Mutating a nanobody against a MoaD/ThiS family protein

The target was a MoaD/ThiS family protein from Pontibacillus, possibly a single domain of it. Proteins of this family typically serve as small sulfur carriers.

Target sequence: MVKVLLLAQFQEAAGRESVEMEAGGQTVAHVKSTLKENYNVLDLDHAQVTVNDEYKDMDTELSDGDTVAFIPPQS

The binder was a nanobody (VHH) of 118 residues.

Starting sequence: QVQLQESGGGLVQPGGSLRLSCAASGSIFSIRMMGWYRQVPGKERELVATIFSSGNTYFADSARGRFTISRGNAKNTVYLQMNNLKPEDTAVYYCWSADYSDRVTFTWGQGTQVTVSS

Computed backbone of the complex, before any changes:
Amino acid sequence: MVKVLLLAQFQEAAGRESVEMEAGGQTVAHVKSTLKENYNVLDLDHAQVTVNDEYKDMDTELSDGDTVAFIPPQS
Amino acid sequence: QVQLQESGGGLVQPGGSLRLSCAASGSIFSIRMMGWYRQVPGKERELVATIFSSGNTYFADSARGRFTISRGNAKNTVYLQMNNLKPEDTAVYYCWSADYSDRVTFTWGQGTQVTVSS
């Protein structure tokens, strides 16, 4: 299981502060797709992401027990 | 259990500075993320700044270059230094923390008013 934290507008879109999903062995991009499809979090295309408190790319591979956070973009 | 106590809000003139403090107590060693939201009445909350236990930070565009966020050692206190304040910075500022060592838990402070007015 992977813990997904939703900050700012993403938290409001989903109506919750976090979700848990089976995403071990998948990428951050997979988590993003799941949030769009299953939790109605649609404005993720420009979001920044952290994995275990470190900024990472969308192609980062996840393991069970990882924590992913979606953060508003910086311009 | 985590408890958050905010301080440092107040009235300041445009161009002035304020330093907000947020002291965390309780099960503080499992906190991974702390930060500040702000809210103007009638509007949605805006994430202002975040600091991770790793030392990484985030700042909203409205805050970049004017605000800094820091963490005091041992005290688990987070500071938001706000410089060159503008009337549009007027809001209630809420401290928050996130613990995700097991279940994800967010904790929110009660808020401190910042008013920037000539």

The site on the target was a face of strands and loops, with hydrophobic residues (L5, L7, A8, I71, P72) bordered by polar ones, including K3, the D53-E54-Y55 loop and the terminal Q74 and S75. The nanobody met it mainly through CDR2, CDR3 and its framework. Numbering is sequential along each chain and follows no antibody scheme.

All structures and binding effects described here were computed, and none was measured. In each step, a script mutated the parent sequence, meaning the best design so far. Mutations always refer to the binder, and target residues are identified as such.

Step 1. With S53R, S101F and F106Y, predicted affinity dropped far below that of the parent sequence. No reliable complex emerged, so only the old contacts offered clues. S53 and S101 had been marginal, whereas F106 in CDR3 had rested against target L5, L7 and E17. A hydroxyl may have suited that partly hydrophobic patch poorly, though the other mutations also added considerable bulk.

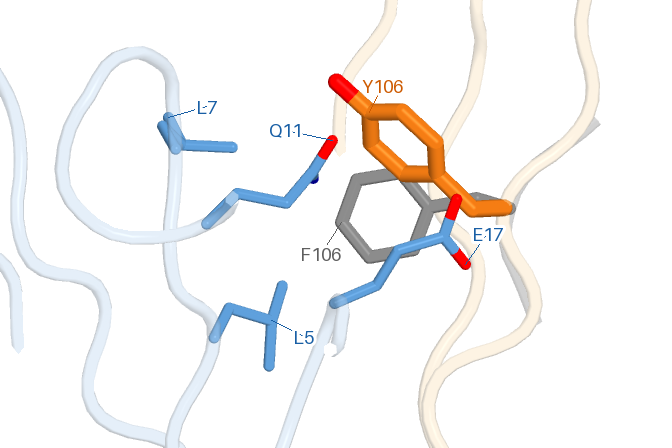
F106Y overlaid on the parent pose near target L5, L7, Q11 and E17, with the old side chain gray, the new one orange and target residues blue. Here and below, any dashes link polar atoms that lie close in one sampled model; the description keeps to bonds found in a majority of the models.

Step 2. Given F52L and S54E in CDR2, the model expected greatly diminished binding. F52 had lain against target T50, D53 and I71, and S54 had hydrogen-bonded to the backbone of target D53. The variant could not be placed with confidence. Leucine may have covered less surface than the ring, and glutamate may have been repelled by the acidic loop.

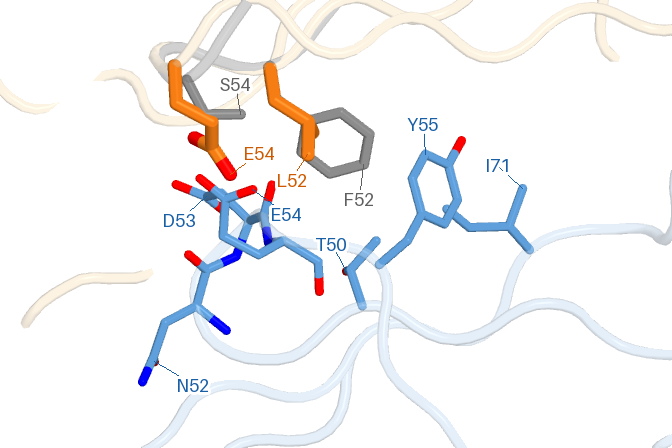
F52L and S54E overlaid on the parent pose, with target T50, D53, E54 and I71.

Step 3. Carrying W96H, Y100W and F106H, the binder was predicted to bind much less readily, and its position became uncertain. In CDR3, W96 had only grazed target L7, but Y100 had touched target L5 and T67 and hydrogen-bonded to target D53. Tryptophan lacks the tyrosine hydroxyl, and histidine is a more polar partner than F106 for the target's leucines. Either could have contributed.

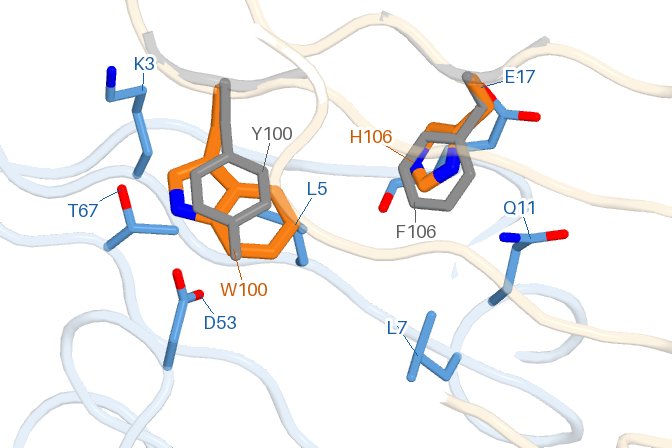
Y100W and F106H overlaid on the parent pose, with target L5, L7, D53 and T67.

Step 4. For S53K, N56G and D102S, the model expected binding to fall steeply and gave no dependable arrangement. N56 in CDR2 had hydrogen-bonded to target E54 and the backbone of target D53 while leaning on target Y55. S53 had made little contact, and D102 had bonded to target K3 through its backbone. Losing the asparagine side chain was therefore a plausible cause.

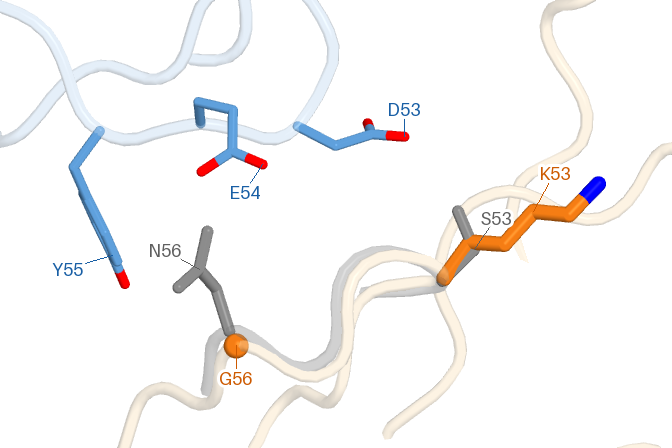
N56G and S53K overlaid on the parent pose beside target D53, E54 and Y55.

Step 5. After A98R and Y100N, predicted affinity was far lower than in the parent sequence, with no trustworthy pose. Asparagine was probably too short to span target L5, D53 and T67 as Y100 had. A98 had made no lasting contact, but a large charged residue there might have disturbed CDR3.

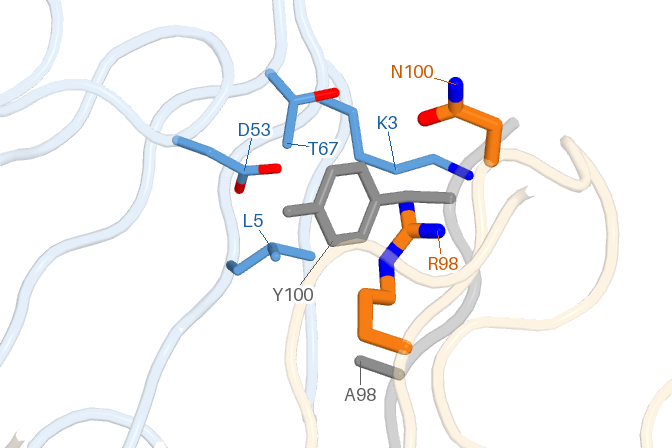
Y100N and A98R, with target K3, L5, D53 and T67.

Step 6. Given S30G, the model expected improved binding. This CDR1 position made no lasting contact with the target as either serine or glycine. Elsewhere, binder E44 no longer sat close to the like charge of target E12, but that pairing returned in later modelling, so the contacts did not clearly explain the gain. The variant became the parent sequence.

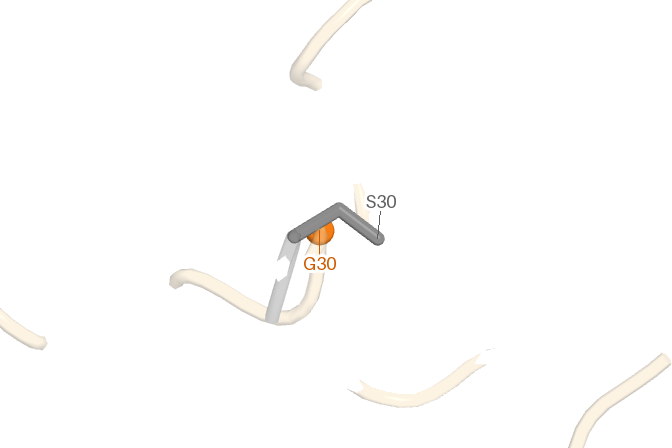
S30G, with no target residue near enough to be drawn.

Step 7. With D99S, the binder was predicted to bind much less readily. Neither residue held a contact with the target, leaving the loss unexplained by the interface. The aspartate may have helped shape CDR3 and position the neighbouring Y100.

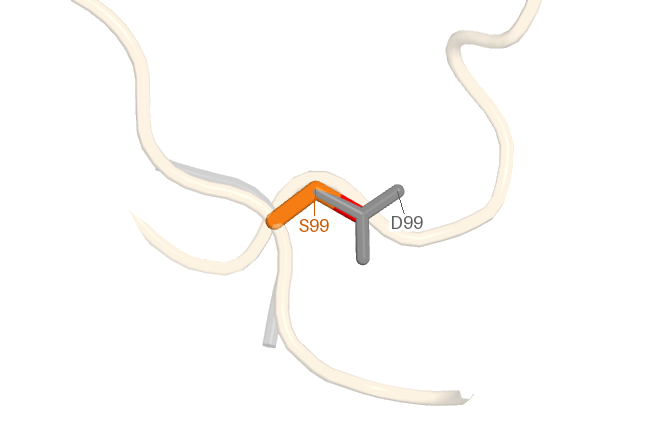
D99S, with the earlier binder overlaid on the new pose and no target residue within drawing distance.

Step 8. For F52V and T57Y in CDR2, the model expected binding to fall sharply. Valine touched target D53 and Y55 but no longer reached target T50 and I71, and Y57 lacked the backbone hydrogen bond that T57 had made to target Y55. Binder Y58 gained contact with target Q48, but binder L47 left target L7 and A8, and binder N56 lost its bond to the target D53 backbone. These scattered losses suggested that the whole nanobody had shifted.

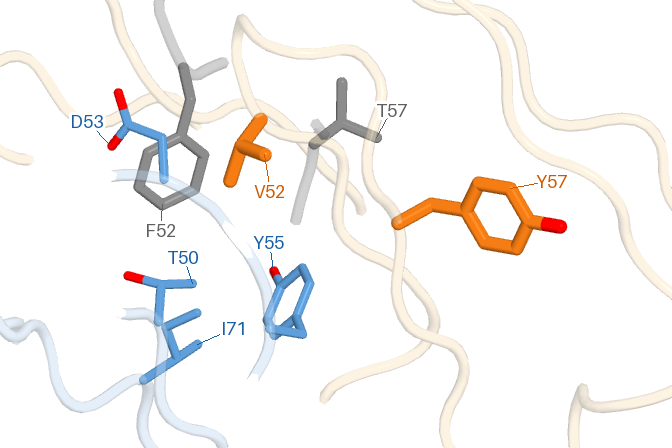
F52V and T57Y, with target T50, D53, Y55 and I71.

Step 9. With F59L and W96L, predicted affinity rose above that of the parent sequence. Position 59 in CDR2 went from a backbone hydrogen bond with target Q74 to a faint touch, and position 96 gave up its contact with target L7. Binder S54, meanwhile, settled against target D53. Trimming the aromatics may have let the loops seat better, although the contacts offered little explanation. Both mutations were carried forward.

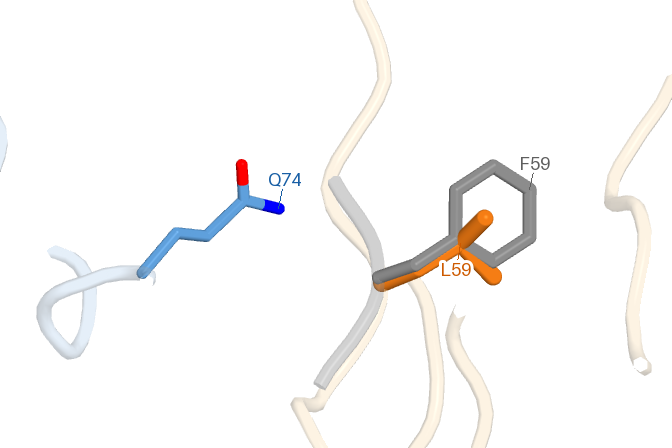
F59L beside target Q74.

Step 10. Given S53E, Y58S and L59V in CDR2, the model expected much weaker binding. In this parent, S53 had hydrogen-bonded to target D53, whereas the like-charged glutamate made no stable contact. Y58 had covered target I71, P72 and Q74, but serine only brushed the surface, and binder S54 also lost its close fit with target D53. A backbone bond from V59 to target Q74 and a new salt bridge between binder R45 and target E12 evidently did not compensate.

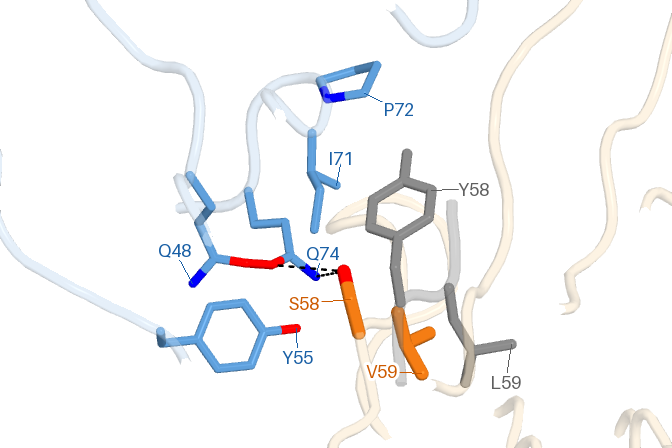
Y58S and L59V, with target Y55, I71, P72 and Q74.

Step 11. Carrying F52Q, N56Y and D102Y, the binder was predicted to bind far less readily, and no convincing complex was found. Glutamine put a polar group where F52 had met target I71, while tyrosine replaced the compact amide that N56 had offered to target D53 and E54. These seemed likelier causes than the mutation at 102, where the contact had been through the backbone.

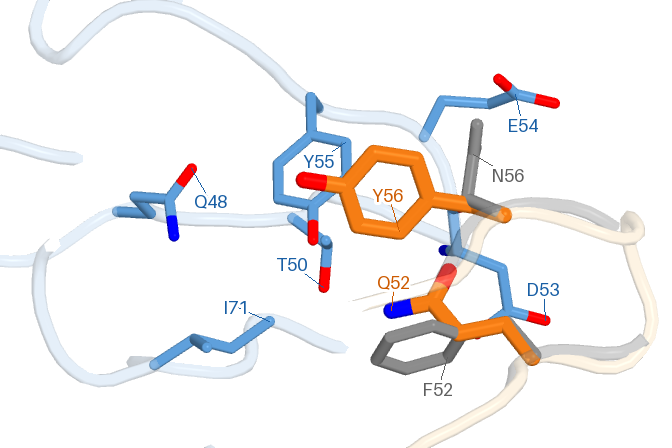
F52Q and N56Y overlaid on the parent pose, with target T50, D53, E54, Y55 and I71.

Step 12. For S54N, L59F and R103G, the model expected a steep fall in binding and could not settle on a pose. S54 had fitted closely against target D53, perhaps leaving no room for asparagine. L59F restored a residue present in earlier well-defined complexes. R103 had not engaged the target, though glycine could have loosened CDR3.

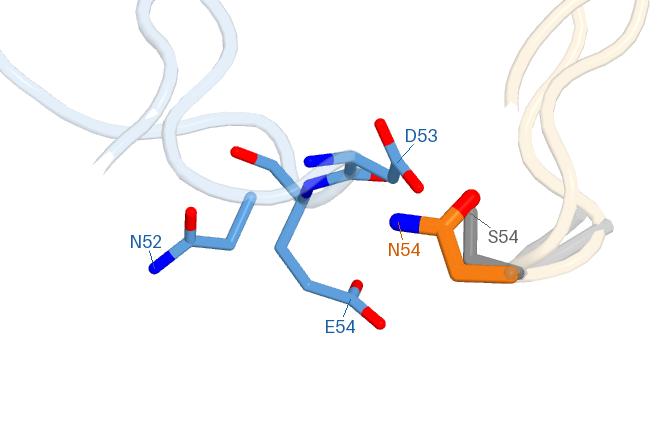
S54N overlaid on the parent pose beside target N52, D53 and E54.

Step 13. After F52Y, Y58I and Y100F, predicted affinity was greatly reduced and the binding geometry was uncertain. F52Y added a hydroxyl near target T50 and I71, Y58I removed the ring lying over target P72, and Y100F removed the hydroxyl that had probably bonded to target D53. The mutations looked modest, but all fell on central contacts, and their effects could not be separated.

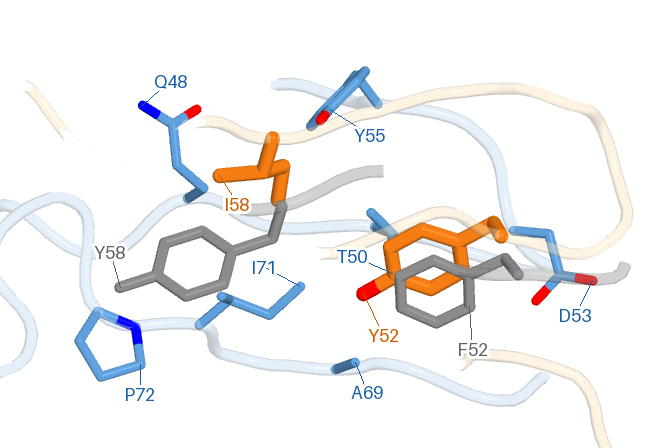
Y58I and F52Y, with target T50, D53, Y55, I71 and P72.

Step 14. Given I28T, R32G and D102G, the model expected better binding. Position 28 in CDR1 stayed out of contact, and R32G gave up a salt bridge with target D53. G102 kept the backbone hydrogen bond to target K3, which needed no side chain. Binder F52 gained contact with target A69, while binder D61 lost its bond to the target S75 backbone. Less bulk may have allowed CDR2 to sit closer, but no single mutation could be credited. All three entered the parent sequence.

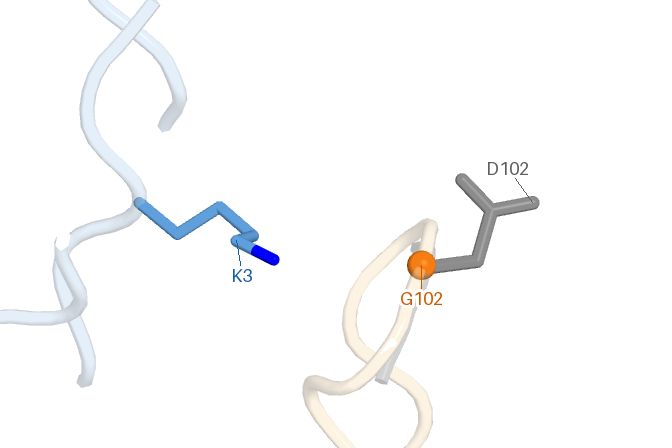
D102G beside target K3.

Step 15. With N56I, R103I and F106I, the binder was predicted to bind much less readily. I56 touched target E54 and Y55 but lacked the asparagine's hydrogen bonds. I106 kept contact with target E17 and lost target L5 and L7, while position 103 remained peripheral. Binder T57 gained a backbone bond to target Q74, but binder F52 lost target T50 and D53, and binder L47 lost target P72. Isoleucine apparently replaced neither the amide nor the ring adequately.

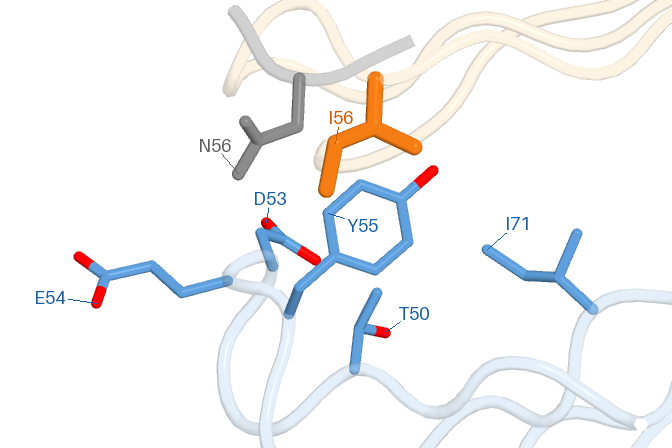
N56I, with target D53, E54 and Y55.

Step 16. For G32R, S53R and N56G, the model expected binding to fall a long way. R32 restored the salt bridge with target D53, but R53 and G56 lost the hydrogen bonds that serine and asparagine had made to the same loop. Binder F52 also drew away from target A69, and binder S54 from target D53. The recovered charge pair seemed a poor trade for that close fit.

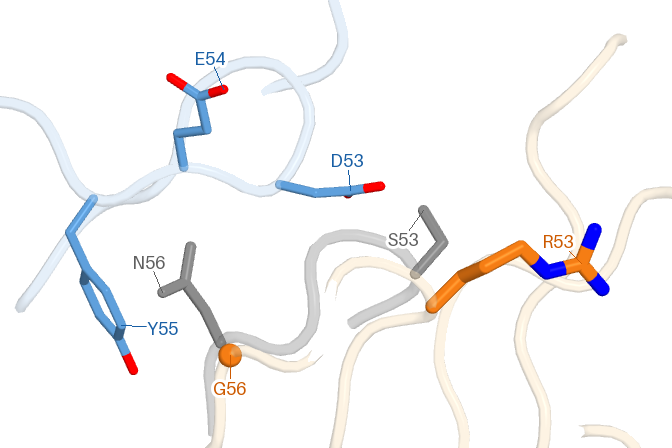
N56G and S53R, with target D53, E54 and Y55.

Step 17. With N56R alone, predicted affinity dropped far below that of the parent sequence, and no reliable pose remained. A positive charge might have seemed suited to target D53 and E54. The result suggested that the length and hydrogen-bonding geometry of asparagine mattered more, consistent with the variants carrying glycine, tyrosine or isoleucine there.

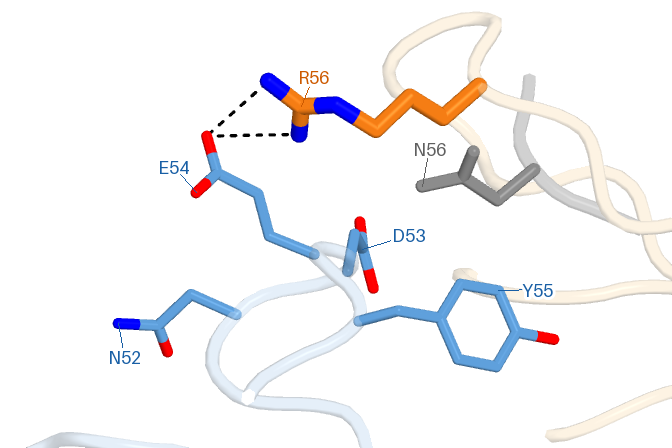
N56R overlaid on the parent pose beside target D53, E54 and Y55.

Step 18. Given S53K, the model expected essentially unaltered binding. Lysine only skimmed target D53, where serine had made a hydrogen bond. That bond therefore appeared dispensable, which also pointed toward the other mutations as the cause of the loss in step 4. The parent sequence was kept.

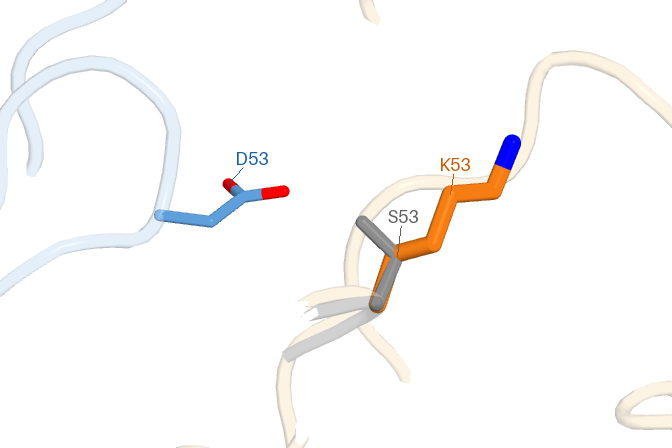
S53K beside target D53.

The best design came from step 14 and carried I28T, S30G, R32G, F59L, W96L and D102G. Its modelled interface was confident, and its predicted binding was far better than that of the starting nanobody.

Final sequence: QVQLQESGGGLVQPGGSLRLSCAASGSTFGIGMMGWYRQVPGKERELVATIFSSGNTYLADSARGRFTISRGNAKNTVYLQMNNLKPEDTAVYYCLSADYSGRVTFTWGQGTQVTVSS

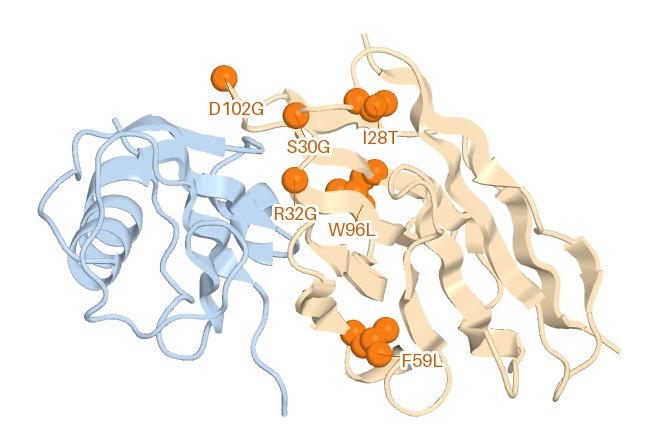
The final complex, with the target pale blue, the binder pale orange and side chains differing from the start shown as orange spheres.

Against this target, the predictions favored keeping the binder's aromatic contacts: F52 against target T50, A69 and I71, Y58 over target I71 and P72, Y100 between target L5 and D53, and F106 on target L5 and L7. Every variant that altered one of these fared much worse, although always alongside other mutations. Binder M33, Y37, L47 and V104 added contacts along the target's first strand and following loop, and D61 and R64 held its tail, but none of these was tested.

At the target's D53-E54-Y55 loop, the predictions favored compact hydrogen-bonding side chains, namely binder S54 and especially N56. Binder position 53 tolerated lysine, and position 102 needed only its backbone to hold target K3. The gains came with smaller residues around the edge of the interface, yet D99 was worth keeping despite making no contact. The predictions argued against replacing the central rings, substituting N56, or adding long positive side chains simply because the nearby target surface was acidic.